User: The target is a MarR family DNA-binding transcriptional regulator from Catenuloplanes: MTEKTGEPASDAQILGRVASALRRADLAMLAVKERPLRKLGTSGSLYAVLVNLHVKPGQTAAELARVVGVTPQAIQPLVSKLVERGWVERRSHARHAGIQELHLTDEGLRETGRADRVMAHLDDHLRTSLGPADYDRLADLLGRVVDHLADWSPPADA
The starting nanobody is: QVQLQESGGGLVQAGGSLRLSCAASERIFYNRPMGWFRQAPGREREFLAQIGRLFFSTYYAESVKDRTTISRDNAKNTVYLEMNNLNADDTGIYFCAAGRYGTFSSGNSAHYWGQGTQVTVSS

Predicted complex (target, then binder):
Amino acid sequence: MTEKTGEPASDAQILGRVASALRRADLAMLAVKERPLRKLGTSGSLYAVLVNLHVKPGQTAAELARVVGVTPQAIQPLVSKLVERGWVERRSHARHAGIQELHLTDEGLRETGRADRVMAHLDDHLRTSLGPADYDRLADLLGRVVDHLADWSPPADA
Amino acid sequence: QVQLQESGGGLVQAGGSLRLSCAASERIFYNRPMGWFRQAPGREREFLAQIGRLFFSTYYAESVKDRTTISRDNAKNTVYLEMNNLNADDTGIYFCAAGRYGTFSSGNSAHYWGQGTQVTVSS
């Protein structure tokens, strides 16, 4: 397939783009995770909040909404549910009393670990299926994609 | 200025223990796998341990697995290396590293390196 100047991309060119492959892989992974997470009393969205608080404790709800990829309206019920369960707690900010930081409780960390074991089992399947070398290379390449997106600017007339 | 800074090196008695720390800027530490390497005099830099950003996973070089622990504190942007039962072969410069994804031992290169801290094991 050869891209021609000025013409719309062909179906084969679009389907061959890395962005299309990434979307398809992500949707497939979300689909297989849903039922196991639900059995643990969590969901894809609740797990995302828990994992991000593990990665960076002390985030505000606004920061979490941004990194989880949901609206400010959508993050509040997720946080409230986790607080109600005793998995997340709110703490006052040391220097800014009006700001509430979010932290995993000890129970929250344990429950995140239980959910993570489901994710680790899926991940082990991928590692076995692709082989360790290809799995590690894929992970490195995906990280490079993320790093280079900060440098991209849209075309001037876009 | 300093993106990764190792500390905790120095002179250690044979049979003793080592605890190294690596303080990182948030930009370098956030959402990245972290690792430790070392370089003995006249030798190539060797992988010791790594810890993933997610999934609570660690990976160790077989030569040191039984006596080595890597850990991280995401609130402090710090990664640690503890190594017990040291011997003269453990003498060298120990480096902290931050990667993108994957394991350092499978061909991935670290994206950021610390300056290293000297560890010397005496008999």
What is the site like?

Expert: It is mostly helical. One part of the target offers V51, H54, V55 and L109, with K56 in an adjoining loop. Another is rich in aspartates, including D116, D123, D136, D140 and D147, among which lie R127, R144 and the small A139 and G143. Numbering runs sequentially along each chain, with no antibody scheme. All structures and binding effects here come from computation rather than measurement.

User: What does R53F do in the binder's CDR2?

Expert: It ranks lower than the start. A positive side chain becomes an aromatic one, but neither design has a reliable placement on the target, so contacts cannot explain the drop.

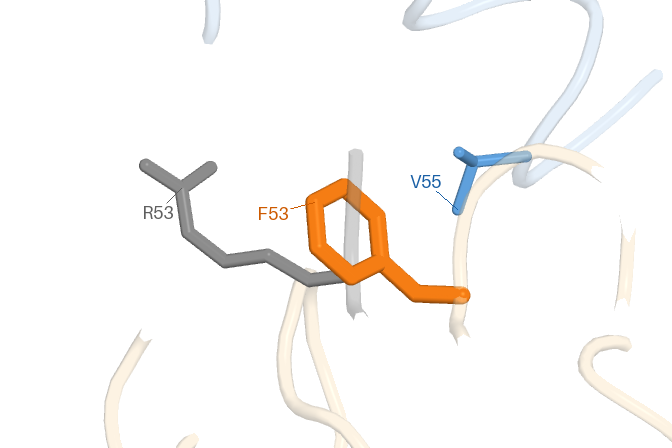
R53F is shown with the old side chain in gray, the new one in orange and target V55 in blue. Here and below, any dashes link polar atoms that lie close in one sampled model; the description keeps to bonds found in a majority of the models.

User: And F56M, in the same loop?

Expert: This substitution scores below the start. Methionine stays hydrophobic while trading a flat ring for a flexible chain. How either meets the target is uncertain.

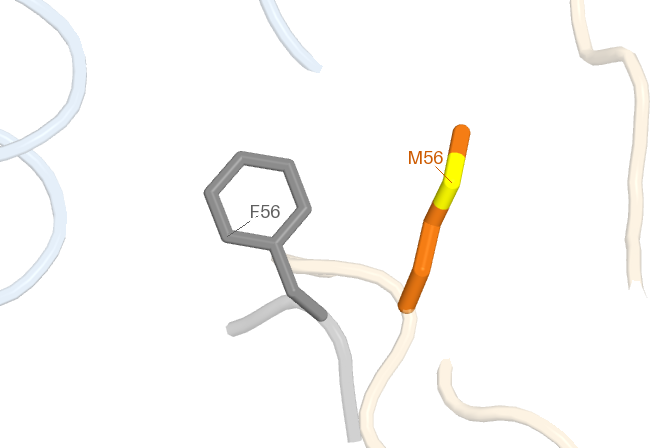
F56M is shown with the old binder laid onto the new pose.

User: How does F56Y compare?

Expert: It also underperforms the start in silico. Tyrosine keeps the ring and adds a hydroxyl. Together, the two trials suggest a preference for phenylalanine, though there is no dependable pose to show why.

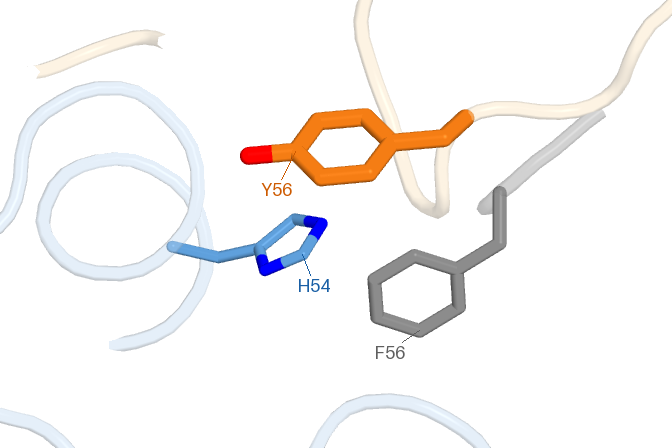
F56Y appears with target H54, the old binder overlaid on the new pose.

User: What about G102K in CDR3?

Expert: It is predicted to be harmful. Lysine adds length and positive charge where glycine has no side chain, and the binder's placement remains unresolved.

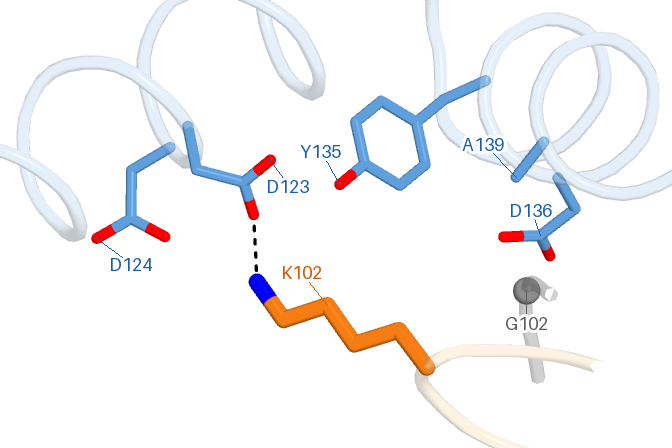
G102K is shown with target D123, D124, Y135, D136 and A139.

User: How does Y30W fare in CDR1?

Expert: It ranks lower than the start. Tryptophan enlarges the ring system and removes the hydroxyl, but the modelled complex is too uncertain to say which matters.

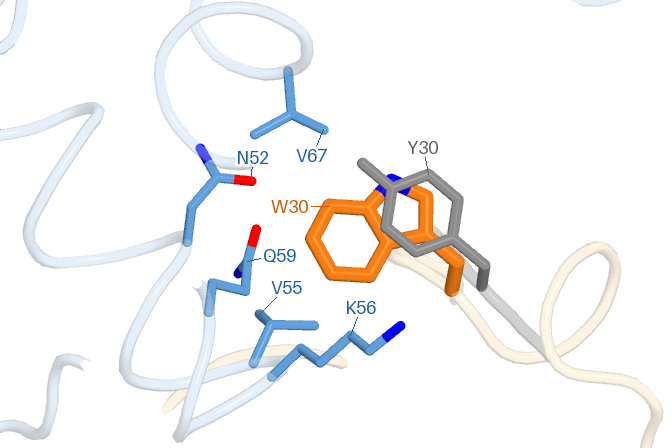
Y30W appears with target N52, V55, K56, Q59 and V67.

User: And R32Y, further along CDR1?

Expert: The result scores below the start. A flexible, positive side chain gives way to a neutral ring, with no trustworthy contacts to compare.

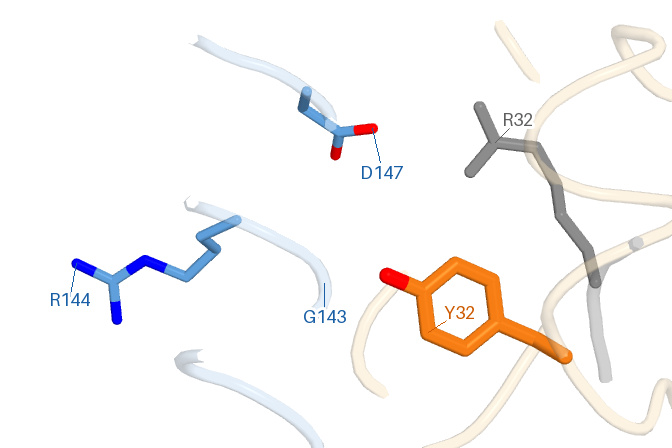
R32Y is shown with target G143, R144 and D147.

User: What happens with R32Q+S106R+S109T?

Expert: The combination underperforms the start in silico. It removes a positive charge from CDR1 and adds both a positive charge and a methyl group to CDR3. The pose stays uncertain, and the effects cannot be separated.

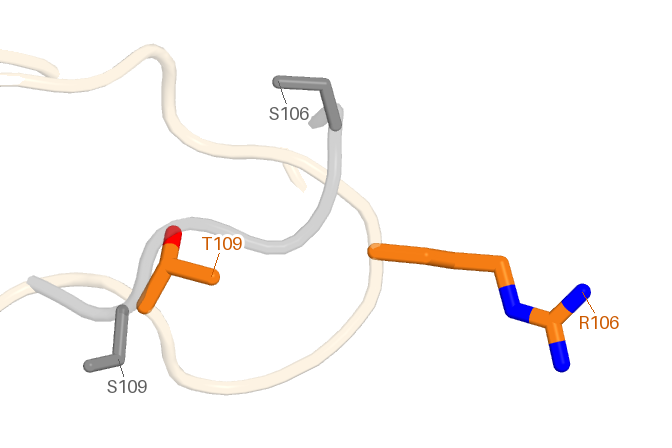
S106R and S109T are shown with the old binder laid onto the new pose.

User: And R53A+F56L+G102D?

Expert: This set is predicted to be harmful. CDR2 loses a positive charge and an aromatic ring, while CDR3 gains an acid. No clear interface emerges to account for the result.

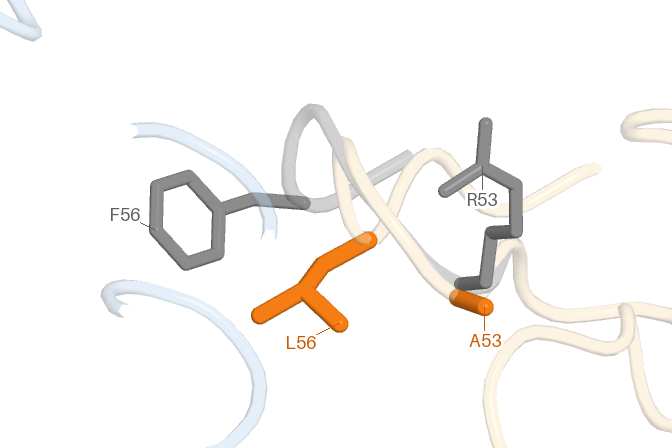
F56L and R53A appear with the old binder superimposed on the new pose.

User: What about R32K+Y101W+G102K?

Expert: It ranks lower than the start. CDR1 keeps its charge, while CDR3 becomes bulkier and more positive, still without a settled pose. G102K is unfavorable alone, so this says little about the other two substitutions.

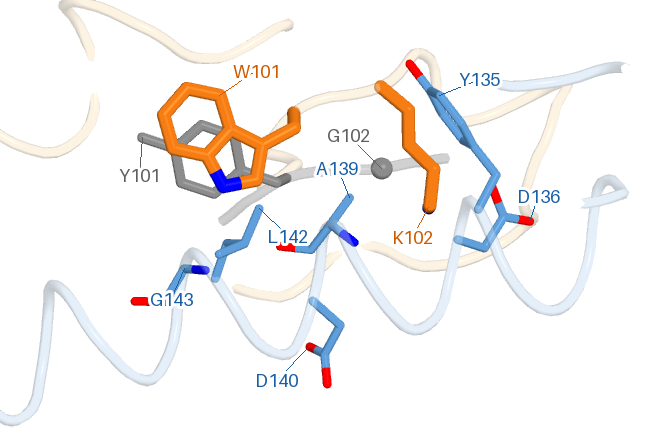
Y101W and G102K are shown with target residues including D136, A139, D140 and G143.

User: What does S106I do on its own?

Expert: It scores below the start. A branched hydrocarbon replaces a small hydrogen-bonding side chain in CDR3, but no target partner can be assigned to either.

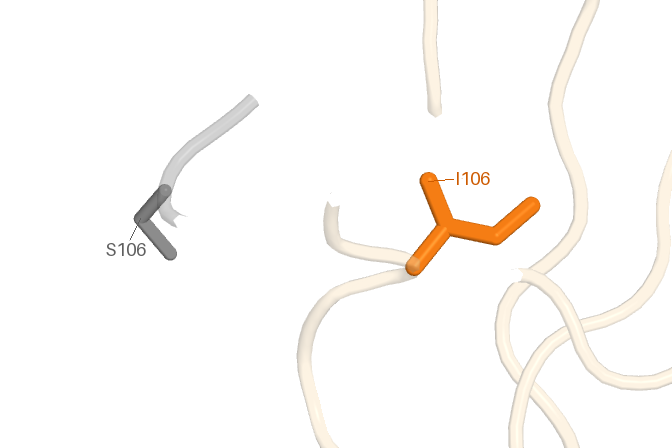
S106I is shown with the old binder overlaid on the new pose.

User: And R100T, also in CDR3?

Expert: It underperforms in silico, leaving the start as the best design so far. Threonine is shorter than arginine, branched and neutral. The placement is again too doubtful to supply a reason.

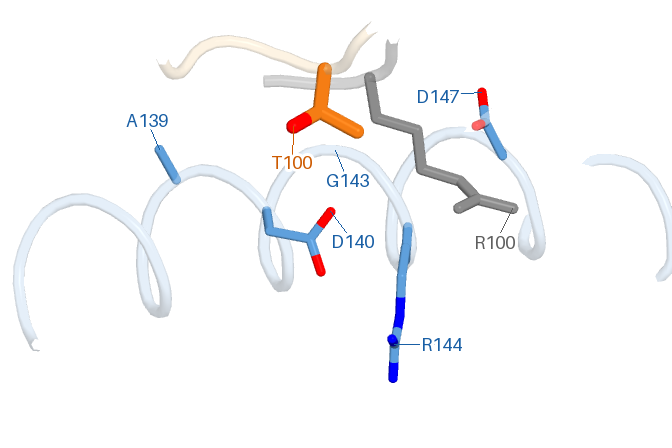
R100T appears with target A139, D140, G143, R144 and D147.

User: How does S57R+Y101G+N108G fare?

Expert: It scores far above the start and becomes the best design so far, so all three substitutions carry forward. The binder now takes a well-defined pose. Its R57, in CDR2, brushes target A120 and D124. In CDR3, G101 lightly contacts target D136, A139 and D140, while G108 grazes target D136 and D140.

Such faint contacts hardly explain so large a gain. The glycines may remove obstructing side chains or let CDR3 bend against the helix, and arginine may suit its acidic surroundings. This trial alone cannot divide the credit.

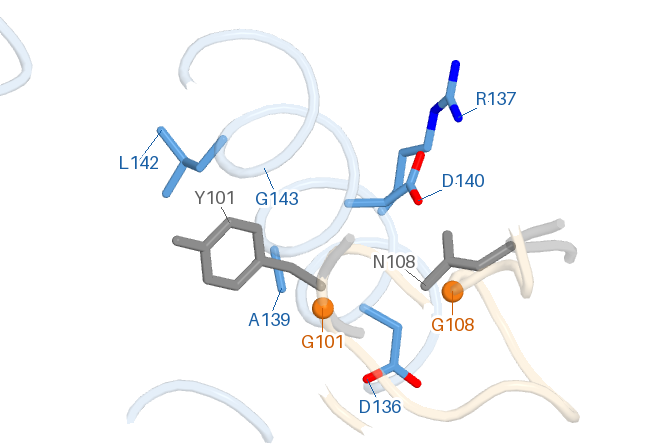
Y101G and N108G are shown with target residues including D136, A139 and D140.

User: On that design, what does N31T do?

Expert: It ranks lower than the best design so far. N31 in CDR1 rests against target V55, whereas threonine keeps no consistent contact with the target. Threonine branches close to the backbone and may lack the reach of asparagine.

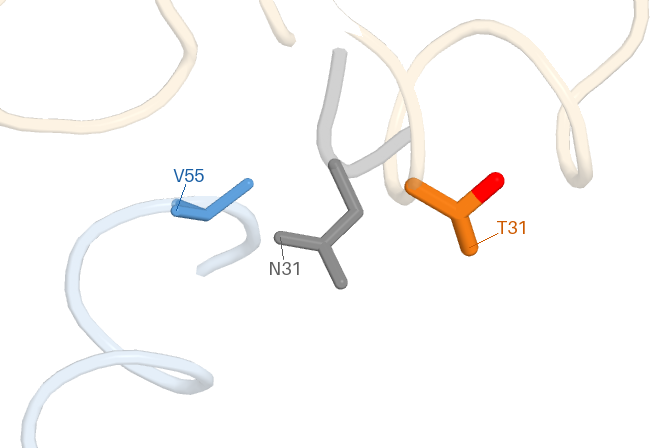
N31T is shown with target V55.

User: What about G101F?

Expert: It is predicted to be very harmful. Binder G101 lies just within reach of target D136, A139 and D140, and with phenylalanine the defined pose is lost. The designs with tyrosine or tryptophan here also lack one, which suggests that the loop needs glycine's small size or backbone freedom to approach this helix. G101 stays.

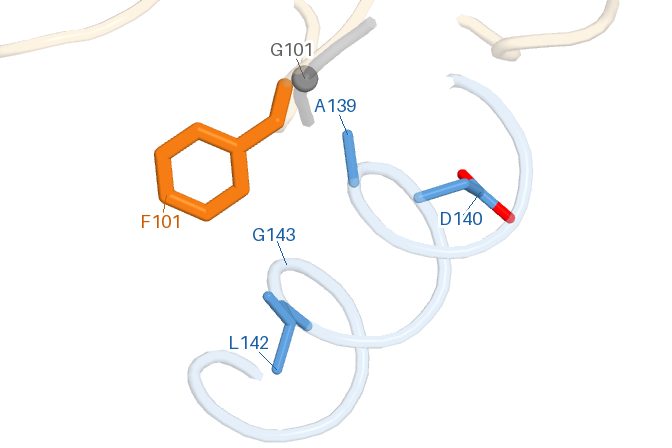
G101F appears with target A139, D140, L142 and G143.

User: And E26Q+L54Y+G108K?

Expert: This trial scores far below the best design so far. Beforehand, binder E26 forms a salt bridge with target K56, binder L54 nestles against target V51 and H54, and binder G108 skims target D136 and D140. Afterwards, the binder cannot be placed reliably.

Glutamine lacks the charge for that bridge, tyrosine may be too large for leucine's spot, and lysine may crowd CDR3 despite the nearby acids. Any of these could contribute, and none is kept.

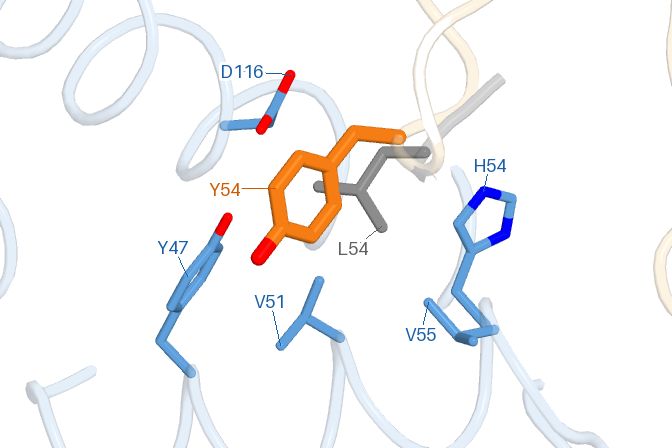
L54Y is shown with target Y47, V51, H54, V55 and D116.

User: What happens with T103Q in CDR3?

Expert: It outperforms the best design so far in silico and is carried forward. The backbone hydrogen bond from this position to target D136 persists, and glutamine also lies against that aspartate. Its longer polar side chain may improve the fit without adding a greasy group beside a charge. The gain comes even though binder Y30 loses its hydrogen bond to target N52.

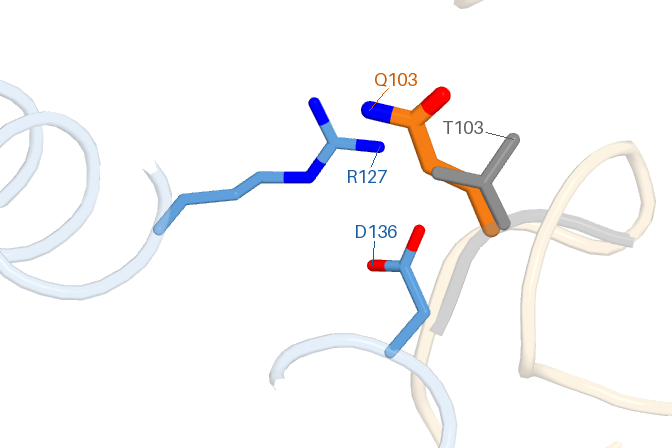
T103Q appears with target R127 and D136.

User: And G102R, next door?

Expert: It ranks far lower than the best design so far and is dropped. Binder G102 makes only glancing contact with target D136 and A139, and arginine leaves the pose unresolved. A positive charge might seem suited to that aspartate, but lysine here is also unfavorable, as is a combination containing aspartate. Limited room or a need for a flexible backbone would fit all these results.

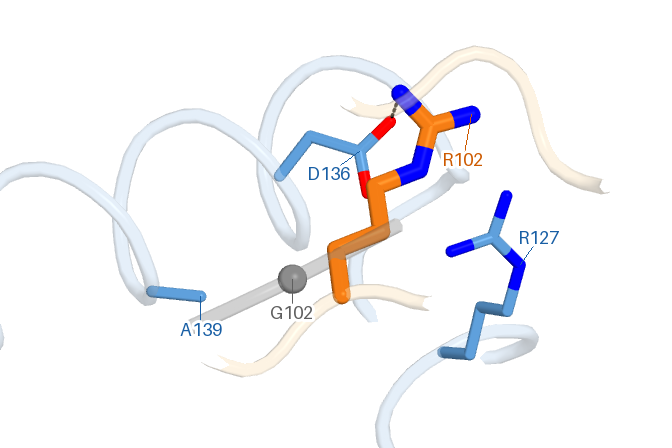
G102R is shown with target R127, D136 and A139.

User: What does R100Y do?

Expert: It is predicted to be helpful and is kept. Binder R100 sits against target G143 and R144 and forms a salt bridge with target D147, but it also brings its positive charge close to that of R144. Tyrosine lies along target D140, G143, R144 and D147, and hydrogen-bonds to D147. Elsewhere, binder R57 gains a salt bridge with target D116.

The ring plausibly covers the surface left open by the target's glycine while relieving repulsion. Removing the charge may not be enough, since R100T is unfavorable, although that trial uses the starting design.

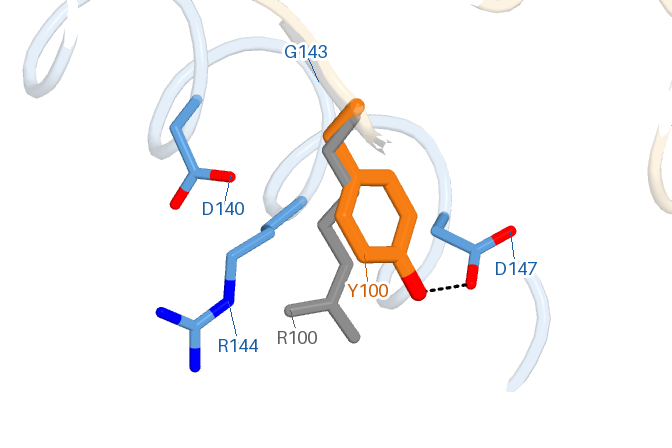
R100Y appears with target D140, G143, R144 and D147.

User: Which design is best overall?

Expert: The one carrying S57R+R100Y+Y101G+T103Q+N108G ranks far higher than the start, and its interface is predicted with confidence.
Its sequence is: QVQLQESGGGLVQAGGSLRLSCAASERIFYNRPMGWFRQAPGREREFLAQIGRLFFRTYYAESVKDRTTISRDNAKNTVYLEMNNLNADDTGIYFCAAGYGGQFSSGGSAHYWGQGTQVTVSS

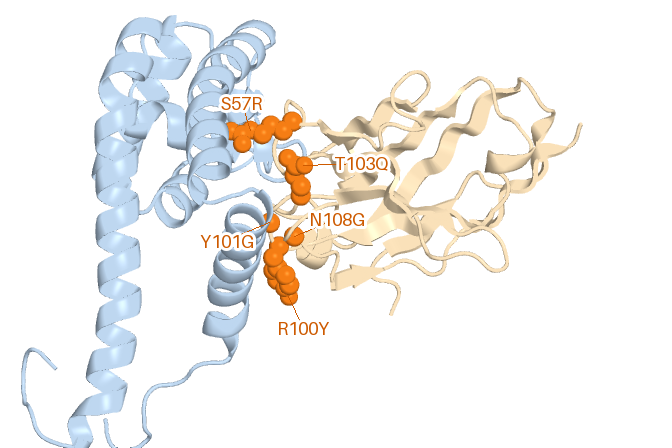
The whole final complex is shown with the target in pale blue, the binder in pale orange and the side chains that differ from the start as orange spheres.

User: What does this target want from a binder?

Expert: The predictions favor hydrophobic CDR2 side chains around target H54. Binder L54, F55 and F56 all meet it, with L54 also reaching target V51 and both phenylalanines reaching target L109. Binder Y30, N31 and framework N74 cover target V55, and N74 hydrogen-bonds to the backbone of target H54.

They also favor complementary charges: binder E26 pairs with target K56, binder R32 with target D147, and binder R57 with target D116 and D123. In CDR3, the preference is for a neutral, hydrogen-bonding ring at Y100 and polar partners for the acids, with Q103 and S106 at target D136 and H111 at target D140.

The predictions support keeping glycine at binder positions 101 and 102, and less certainly at 108, which only changes alongside other substitutions. They disfavor threonine at binder position 31 and, most strongly, bulky side chains at 101 or 102, even when the added charge looks complementary to the target.